# Mutating a minibinder against a Planctomycetota protein

The target, a carboxypeptidase regulatory-like domain-containing protein from Planctomycetota: MTLTRRAAVAALFVLTCSALSCGGPKRKPTYPTEGTLLLAGKPVGGVTVFLYSTDANETEPTHPFATTNPDGTFSLTTSAQNDGAPAGEYIVTLLYEPLDSPLARAKGKPPTFDKKYSDPKTSPLRAKIENKPKNTLDPFDVR

The starting 70-residue minibinder: SRRRDAIIAEFRREFPMFAQDQIEAMLDHALDRHEAAGPVRNERDLRAVVRRARRHARRYYEHIVRNAYQ

The predicted pose of the binder on its target:
Amino acid sequence: MTLTRRAAVAALFVLTCSALSCGGPKRKPTYPTEGTLLLAGKPVGGVTVFLYSTDANETEPTHPFATTNPDGTFSLTTSAQNDGAPAGEYIVTLLYEPLDSPLARAKGKPPTFDKKYSDPKTSPLRAKIENKPKNTLDPFDVR
Amino acid sequence: SRRRDAIIAEFRREFPMFAQDQIEAMLDHALDRHEAAGPVRNERDLRAVVRRARRHARRYYEHIVRNAYQ
Repeated sequence: MTLTRRAAVAALFVLTCSALSCGGPKRKPTYPTEGTLLLAGKPVGGVTVFLYSTDANETEPTHPFATTNPDGTFSLTTSAQNDGAPAGEYIVTLLYEPLDSPLARAKGKPPTFDKKYSDPKTSPLRAKIENKPKNTLDPFDVR
Repeated sequence: SRRRDAIIAEFRREFPMFAQDQIEAMLDHALDRHEAAGPVRNERDLRAVVRRARRHARRYYEHIVRNAYQ
């Protein structure tokens, strides 16, 4: 069972760490976060969403990311699947990354975004993540 | 497994700023995406999974380096 394998790895890690005195938390807590991506009002899948912290005092930035489902929805991952992101404000960038599969090889032109969305220095997209059990971002509707 | 550990070790050498759980999250994400379209059957499929995870790590690495040396 995959759960048993993951529990065994976690147990071994905990045992080795318990022999050492650890200071306060090294990683920021994360808060589950969902969102939706639209291209000209229509859902778009296969787009990877990258978040870049805007906090100038950030000493250990995290790197939340997600890839949109076919219905345009996504759930952020930082340090474990779908764990969300630390609370804070982020610049959001987009990268189209289709799967190479029979279903994903549908003919037709790939979606194109204004290239401003691909660079954290030019992207106007923002996400605010709060210290609460679930964050639902306002939809991103891009052109 | 030894294959997973080897992949993670190579990943950490290339991107020393990421913690192991961040690398595992990138790899697990890439694996889940691949498995949505079909199982990982062979080494070619595994390399494709790893290549996607590396591309994500590289985007953050390039951003960090660019900001550190502006």

The binder's second and third helices lie against target strands carrying Phe50, Tyr52, Phe65 and Leu95. Surrounding target loops supply Arg27, His63, Gln81 and Glu97. All structures and binding effects here are computed and await testing at the bench.

Each mutant is made from the current lead, initially the starting design, and compared with it. Mutated residues always belong to the binder.

## 1. Position 56

Q: In helix 3, His56 rests on target Phe50 and hydrogen-bonds to target Glu97. How does histidine 56 to glutamate fare?

A: It brings a large predicted loss. No reliable binding pose emerges, perhaps because a carboxylate suits neither the aromatic surface nor the nearby acid.

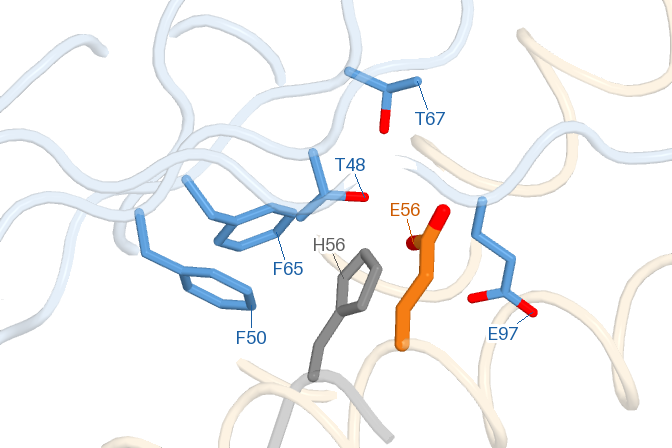
Histidine 56 to glutamate near target Phe50 and Glu97, with the old side chain gray, the new one orange and target residues blue. Only one of the repeated predictions is pictured each time, with dashes for its possible hydrogen bonds; some don't hold up in repeat predictions, and the text doesn't count them.

## 2. Position 60

Q: Tyr60, in helix 3, contacts target Phe50, Tyr52 and His63 and hydrogen-bonds to the target backbone at Leu51 and Pro64. What does tyrosine 60 to leucine do?

A: The mutant ranks lower. Leucine keeps only target Phe50, and the binder shifts, losing bonds to target Glu97 and Pro98. Leucine probably lacks the reach and hydrogen-bonding ability this spot favors.

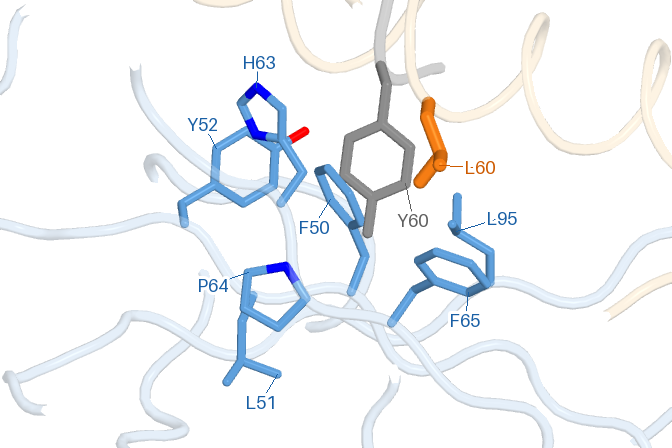
Tyrosine 60 to leucine beside target Phe50, Tyr52 and His63.

## 3. Positions 20, 52 and 60

Q: Binder Gln20 has no stable partner, Arg52 bonds to target Glu97 and Pro98, and Tyr60 sits among the target's rings. What follows from glutamine 20 to arginine, arginine 52 to histidine and tyrosine 60 to arginine?

A: The combination ranks far lower and has no dependable pose. Two well-connected residues change at once, so no single mutation can be blamed.

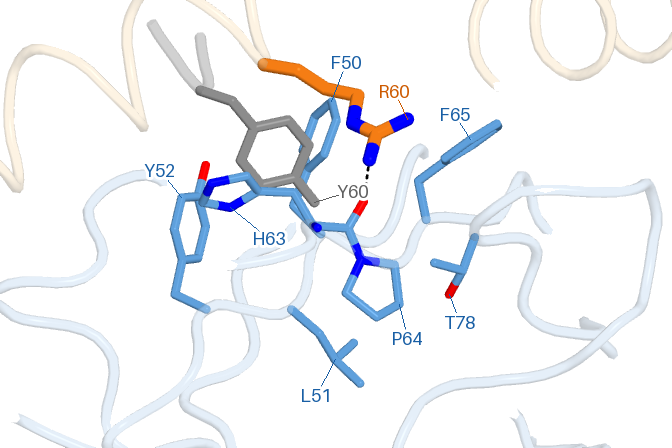
Tyrosine 60 to arginine near target Phe50, Tyr52 and Pro64.

## 4. Positions 25, 29 and 60

Q: In helix 2, Ala25 touches target Ser79, while His29 lies along target Phe65 to Thr67, hydrogen-bonding to the threonine. How do alanine 25 to valine and histidine 29 to serine fare alongside tyrosine 60 to proline at the aromatic patch?

A: They give a predicted loss. In a shifted pose, valine reaches more of the target's Ser79 loop, but serine keeps only target Phe65 and proline only target His63. Proline may also distort helix 3, though the effects cannot be separated.

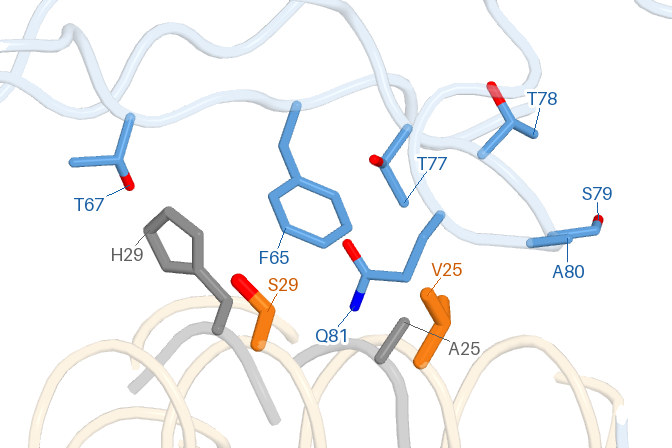
Alanine 25 to valine and histidine 29 to serine near target Phe65, Thr67 and Ser79.

## 5. Position 56

Q: What happens with histidine 56 to serine, which replaces the ring touching target Phe50 and Glu97?

A: It is predicted to be very harmful, and the binder finds no convincing placement. Since serine is neutral, lost packing seems a likelier common explanation for this and the glutamate result than charge alone.

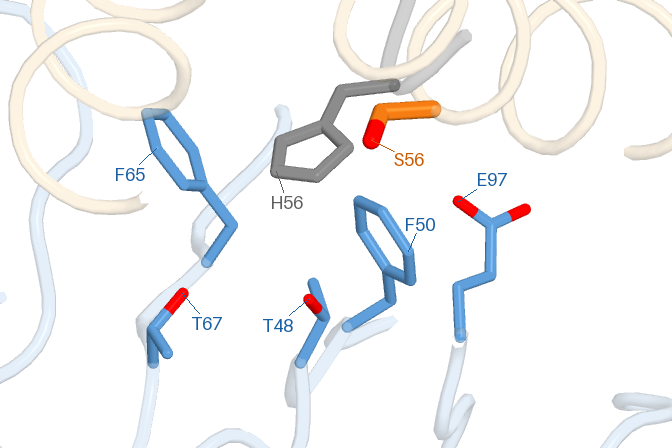
Histidine 56 to serine near target Thr48, Phe50 and Phe65.

## 6. Position 59

Q: Arg59, in helix 3, leans on target Phe50 and Leu95 and hydrogen-bonds to the backbone of target Ser118. What comes of arginine 59 to glutamine?

A: The change is predicted to be harmless, but the current lead stays. Glutamine preserves the packing without the hydrogen bond, and binder Arg55 now touches target Leu95. The bond appears dispensable.

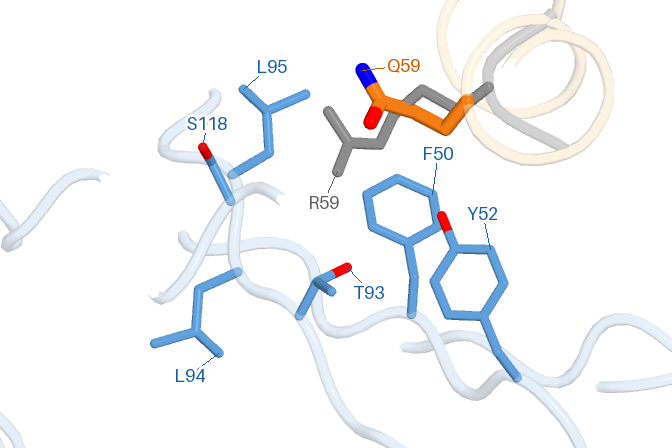
Arginine 59 to glutamine beside target Phe50, Leu95 and Ser118.

## 7. Positions 21, 29 and 52

Q: Binder Asp21 and Arg52 form salt bridges with target Arg27 and Glu97 respectively, and binder His29 bonds to target Thr67. How does a mutant with aspartate 21 to histidine, histidine 29 to phenylalanine and arginine 52 to tryptophan rank?

A: It ranks far lower, without a trustworthy pose. Removing several polar pairings while adding bulk may be responsible.

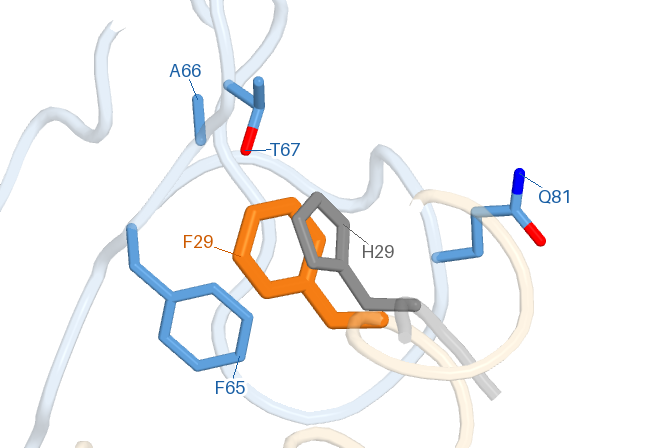
Histidine 29 to phenylalanine near target Phe65, Ala66 and Thr67.

## 8. Position 32

Q: Asp32, in helix 2, hydrogen-bonds to target Gln81. What is the effect of aspartate 32 to arginine?

A: It is a predicted gain, and this mutant becomes the current lead. Arginine lies against target Gln81, while binder Asp28 stops packing there. A longer side chain may cover this loop better, though the contacts explain little.

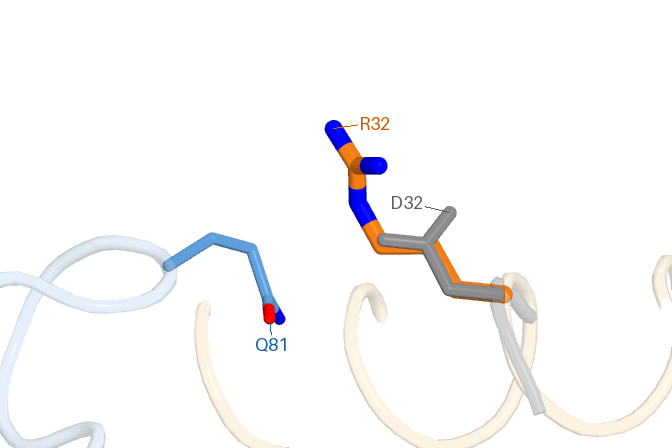
Aspartate 32 to arginine beside target Gln81.

## 9. Position 29

Q: Binder His29 touches target Phe65 and hydrogen-bonds to target Thr67. How does histidine 29 to tyrosine compare?

A: It ranks lower. Tyrosine adds contacts with target Ala66 and Thr77 and bonds to the backbone of target Thr67, while binder Asp21 loses target Ser79. The larger ring may nudge helix 2 out of place.

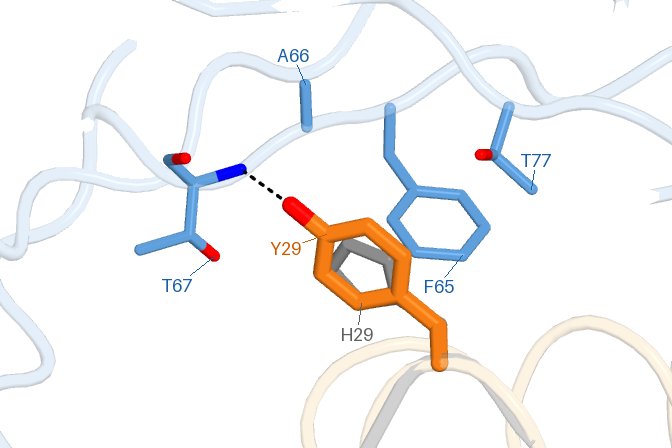
Histidine 29 to tyrosine near target Phe65 and Thr67, with the old binder overlaid on the new pose.

## 10. Position 66

Q: Late in helix 3, Arg66 forms a salt bridge with target Asp119 and touches target Lys121. What does arginine 66 to tyrosine do?

A: The ranking is essentially unchanged, and the current lead stays. Tyrosine retains the lysine contact, but the bridge goes, as does binder Asp21's packing against target Arg27. The bridge probably contributes little.

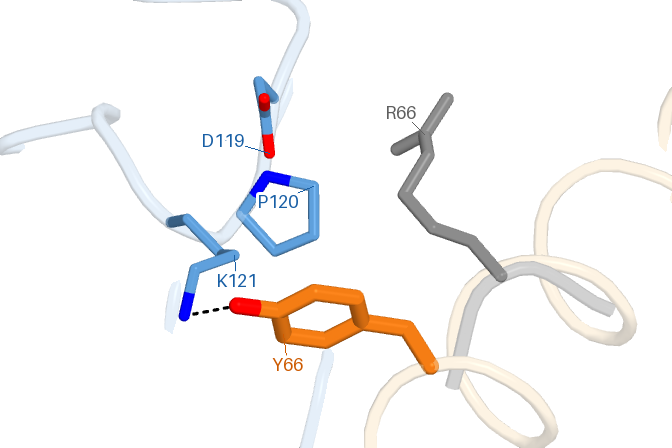
Arginine 66 to tyrosine near target Asp119, Pro120 and Lys121.

## 11. Positions 19, 60 and 66

Q: Binder loop residue Ala19 grazes target Arg27, Tyr60 occupies the aromatic patch, and Arg66 pairs with target Asp119. What about alanine 19 to serine, tyrosine 60 to asparagine and arginine 66 to methionine?

A: The predicted loss is large, with no reliable pose. The earlier leucine result makes shortening residue 60 a plausible cause, but this mutant does not isolate it.

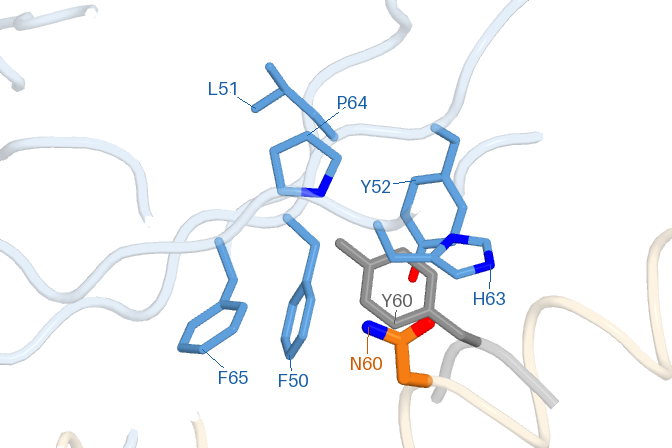
Tyrosine 60 to asparagine near target Phe50, Tyr52 and His63.

## 12. Position 60

Q: Binder Tyr60 still has its ring contacts and bonds to the target backbone. How does tyrosine 60 to leucine fare now that the binder carries Arg32?

A: It ranks far lower. Leucine again touches only target Phe50, and the binder moves, losing bonds to target Glu97 and Pro98. New contacts elsewhere, including with target His63 and Pro120, apparently cannot compensate.

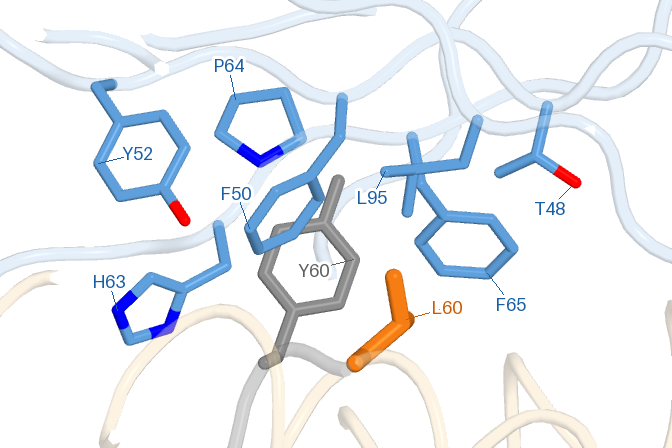
Tyrosine 60 to leucine among target Phe50, Tyr52 and Phe65.

## 13. Position 33

Q: Arg33, in helix 2, contacts target Thr67 and Leu99 and bonds to the backbone of target Glu97. What follows from arginine 33 to asparagine?

A: The mutation is predicted to be neutral and is not kept. Asparagine only brushes target Thr67 and Leu99, suggesting that arginine's contacts here are not essential.

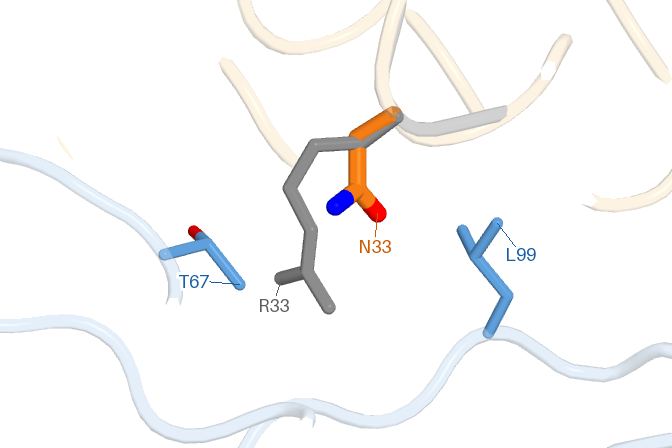
Arginine 33 to asparagine near target Thr67 and Leu99, with the old binder overlaid on the new pose.

## 14. Position 18

Q: Phe18, in the loop before helix 2, rests against target His63. What does phenylalanine 18 to serine do?

A: A large predicted loss follows. Serine makes no lasting contact, the pose shifts, and binder Arg52 loses its salt bridge with target Glu97. The ring probably helps seat the binder.

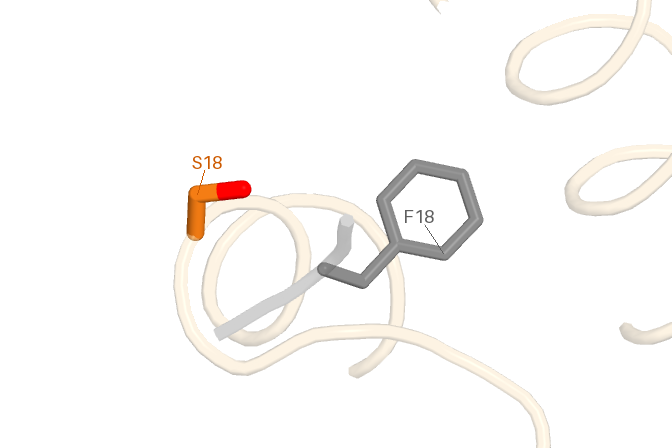
Phenylalanine 18 to serine, with the old binder overlaid on the new pose and no target residue near enough to draw.

## 15. Position 22

Q: Gln22, in helix 2, only skims target Arg27, His63 and nearby loop residues. How does glutamine 22 to glutamate fare?

A: It is predicted to be helpful and joins Arg32 in the current lead. Glutamate packs against target His63 and hydrogen-bonds to its side chain and backbone. These bonds seem to outweigh losses elsewhere, including binder Arg52's salt bridge.

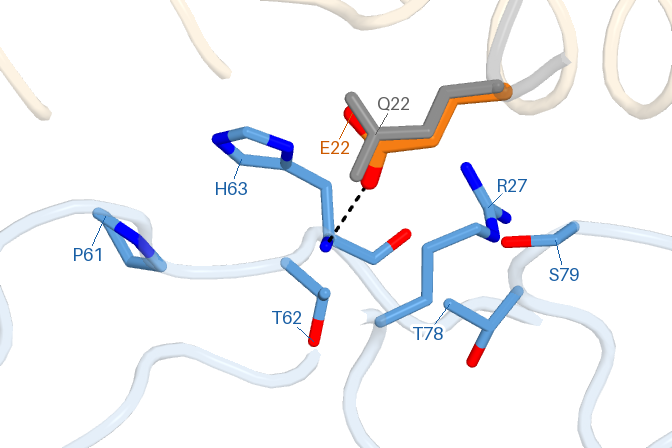
Glutamine 22 to glutamate near target Arg27, Thr62 and His63.

## 16. Positions 56, 59 and 60

Q: Binder His56 now rests on target Thr48 and Phe65, Arg59 on target Phe50 and Leu95, and Tyr60 on the aromatic patch. What comes of histidine 56 to leucine, arginine 59 to tyrosine and tyrosine 60 to arginine?

A: The mutant ranks higher, and all three mutations enter the current lead. Leucine preserves histidine's packing, while tyrosine keeps the old contacts and adds a hydrogen bond to target Thr93. Arginine reproduces the former tyrosine's contacts, including the backbone bonds to target Leu51 and Pro64, plausibly because it is long and ends in a flat hydrogen-bond donor. Binder Glu22 also gains a salt bridge with target Arg27.

No single mutation can take the credit. Arg60 also appears in mutant 3, so its company evidently matters.

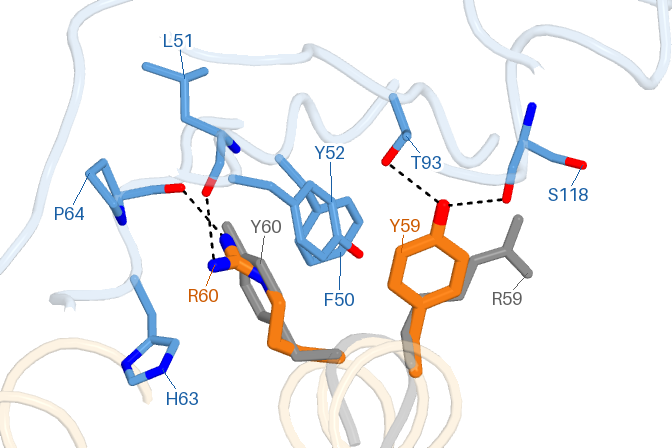
Tyrosine 60 to arginine and arginine 59 to tyrosine near target Phe50, Tyr52 and Thr93, with the old binder overlaid on the new pose.

## 17. Position 63

Q: The binder's own His63, in helix 3, touches target Tyr52, Asp119 and Pro120. How does histidine 63 to asparagine rank?

A: It ranks about level and is not adopted. Asparagine loses target Asp119 but keeps the other contacts and hydrogen-bonds to target Tyr52, perhaps an even trade.

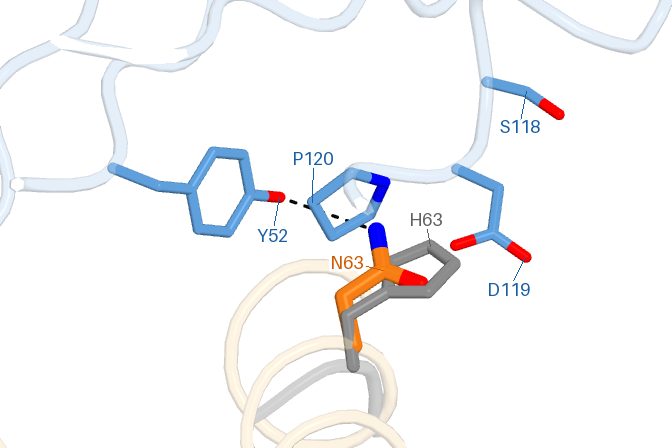
Histidine 63 to asparagine near target Tyr52, Asp119 and Pro120.

## 18. Position 17

Q: Binder loop residue Met17 lies against target His63. What is the effect of methionine 17 to leucine?

A: It is predicted to be very harmful. Leucine hardly reaches that histidine, and the binder shifts, with its Arg60 and Ile64 making new contacts there. A shorter, branched side chain may be unable to match methionine's flexible fit.

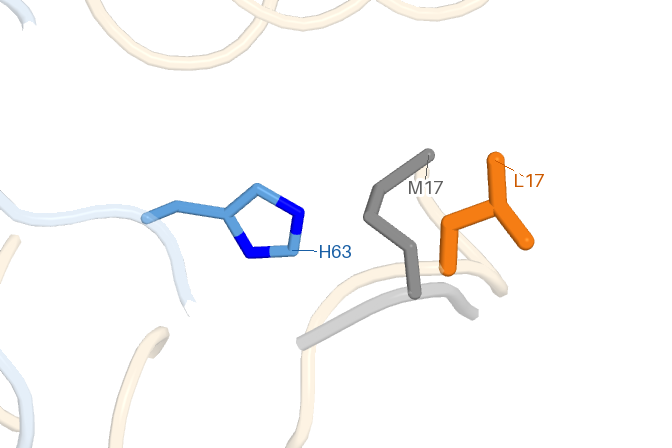
Methionine 17 to leucine beside target His63.

## The resulting design

Mutant 16 is the best overall and ranks far higher than the start, with a confidently predicted interface. It carries glutamine 22 to glutamate, aspartate 32 to arginine, histidine 56 to leucine, arginine 59 to tyrosine and tyrosine 60 to arginine.

Its sequence: SRRRDAIIAEFRREFPMFAQDEIEAMLDHALRRHEAAGPVRNERDLRAVVRRARRLARYRYEHIVRNAYQ

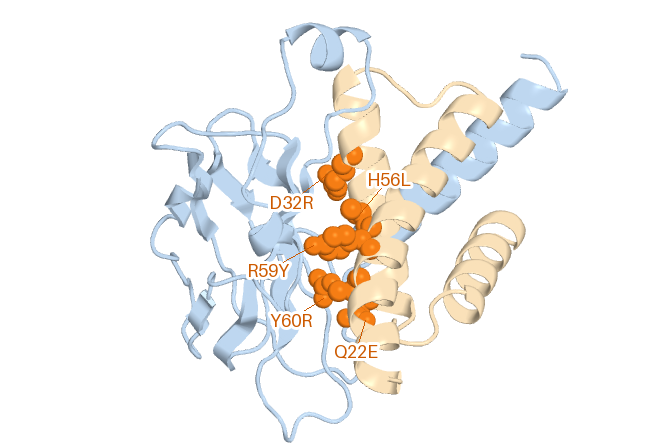
The whole final complex, with the target pale blue, the binder pale orange and side chains that differ from the start as orange spheres.

## What this target wants

The predictions favor a helix 3 that covers the target's aromatic strands. Binder position 56 suits histidine or leucine, which offer packing surface. Position 59 accepts arginine, glutamine or tyrosine against target Phe50 and Leu95. Position 60 suits a long hydrogen-bond donor that reaches the target backbone: tyrosine, or arginine in the final combination.

Around target His63, the predictions favor binder Met17 and Phe18 for packing and Glu22 for hydrogen bonds. Further along helix 2, they prefer histidine over tyrosine at 29 and arginine over aspartate at 32. Binder positions 33, 63 and 66 tolerate the single mutations tried.

They disfavor glutamate or serine at 56, shorter side chains at 60, leucine at 17 and serine at 18. Both combinations that remove binder Arg52 also rank far lower, so keeping it near target Glu97 is the cautious choice, although its own contribution is untested.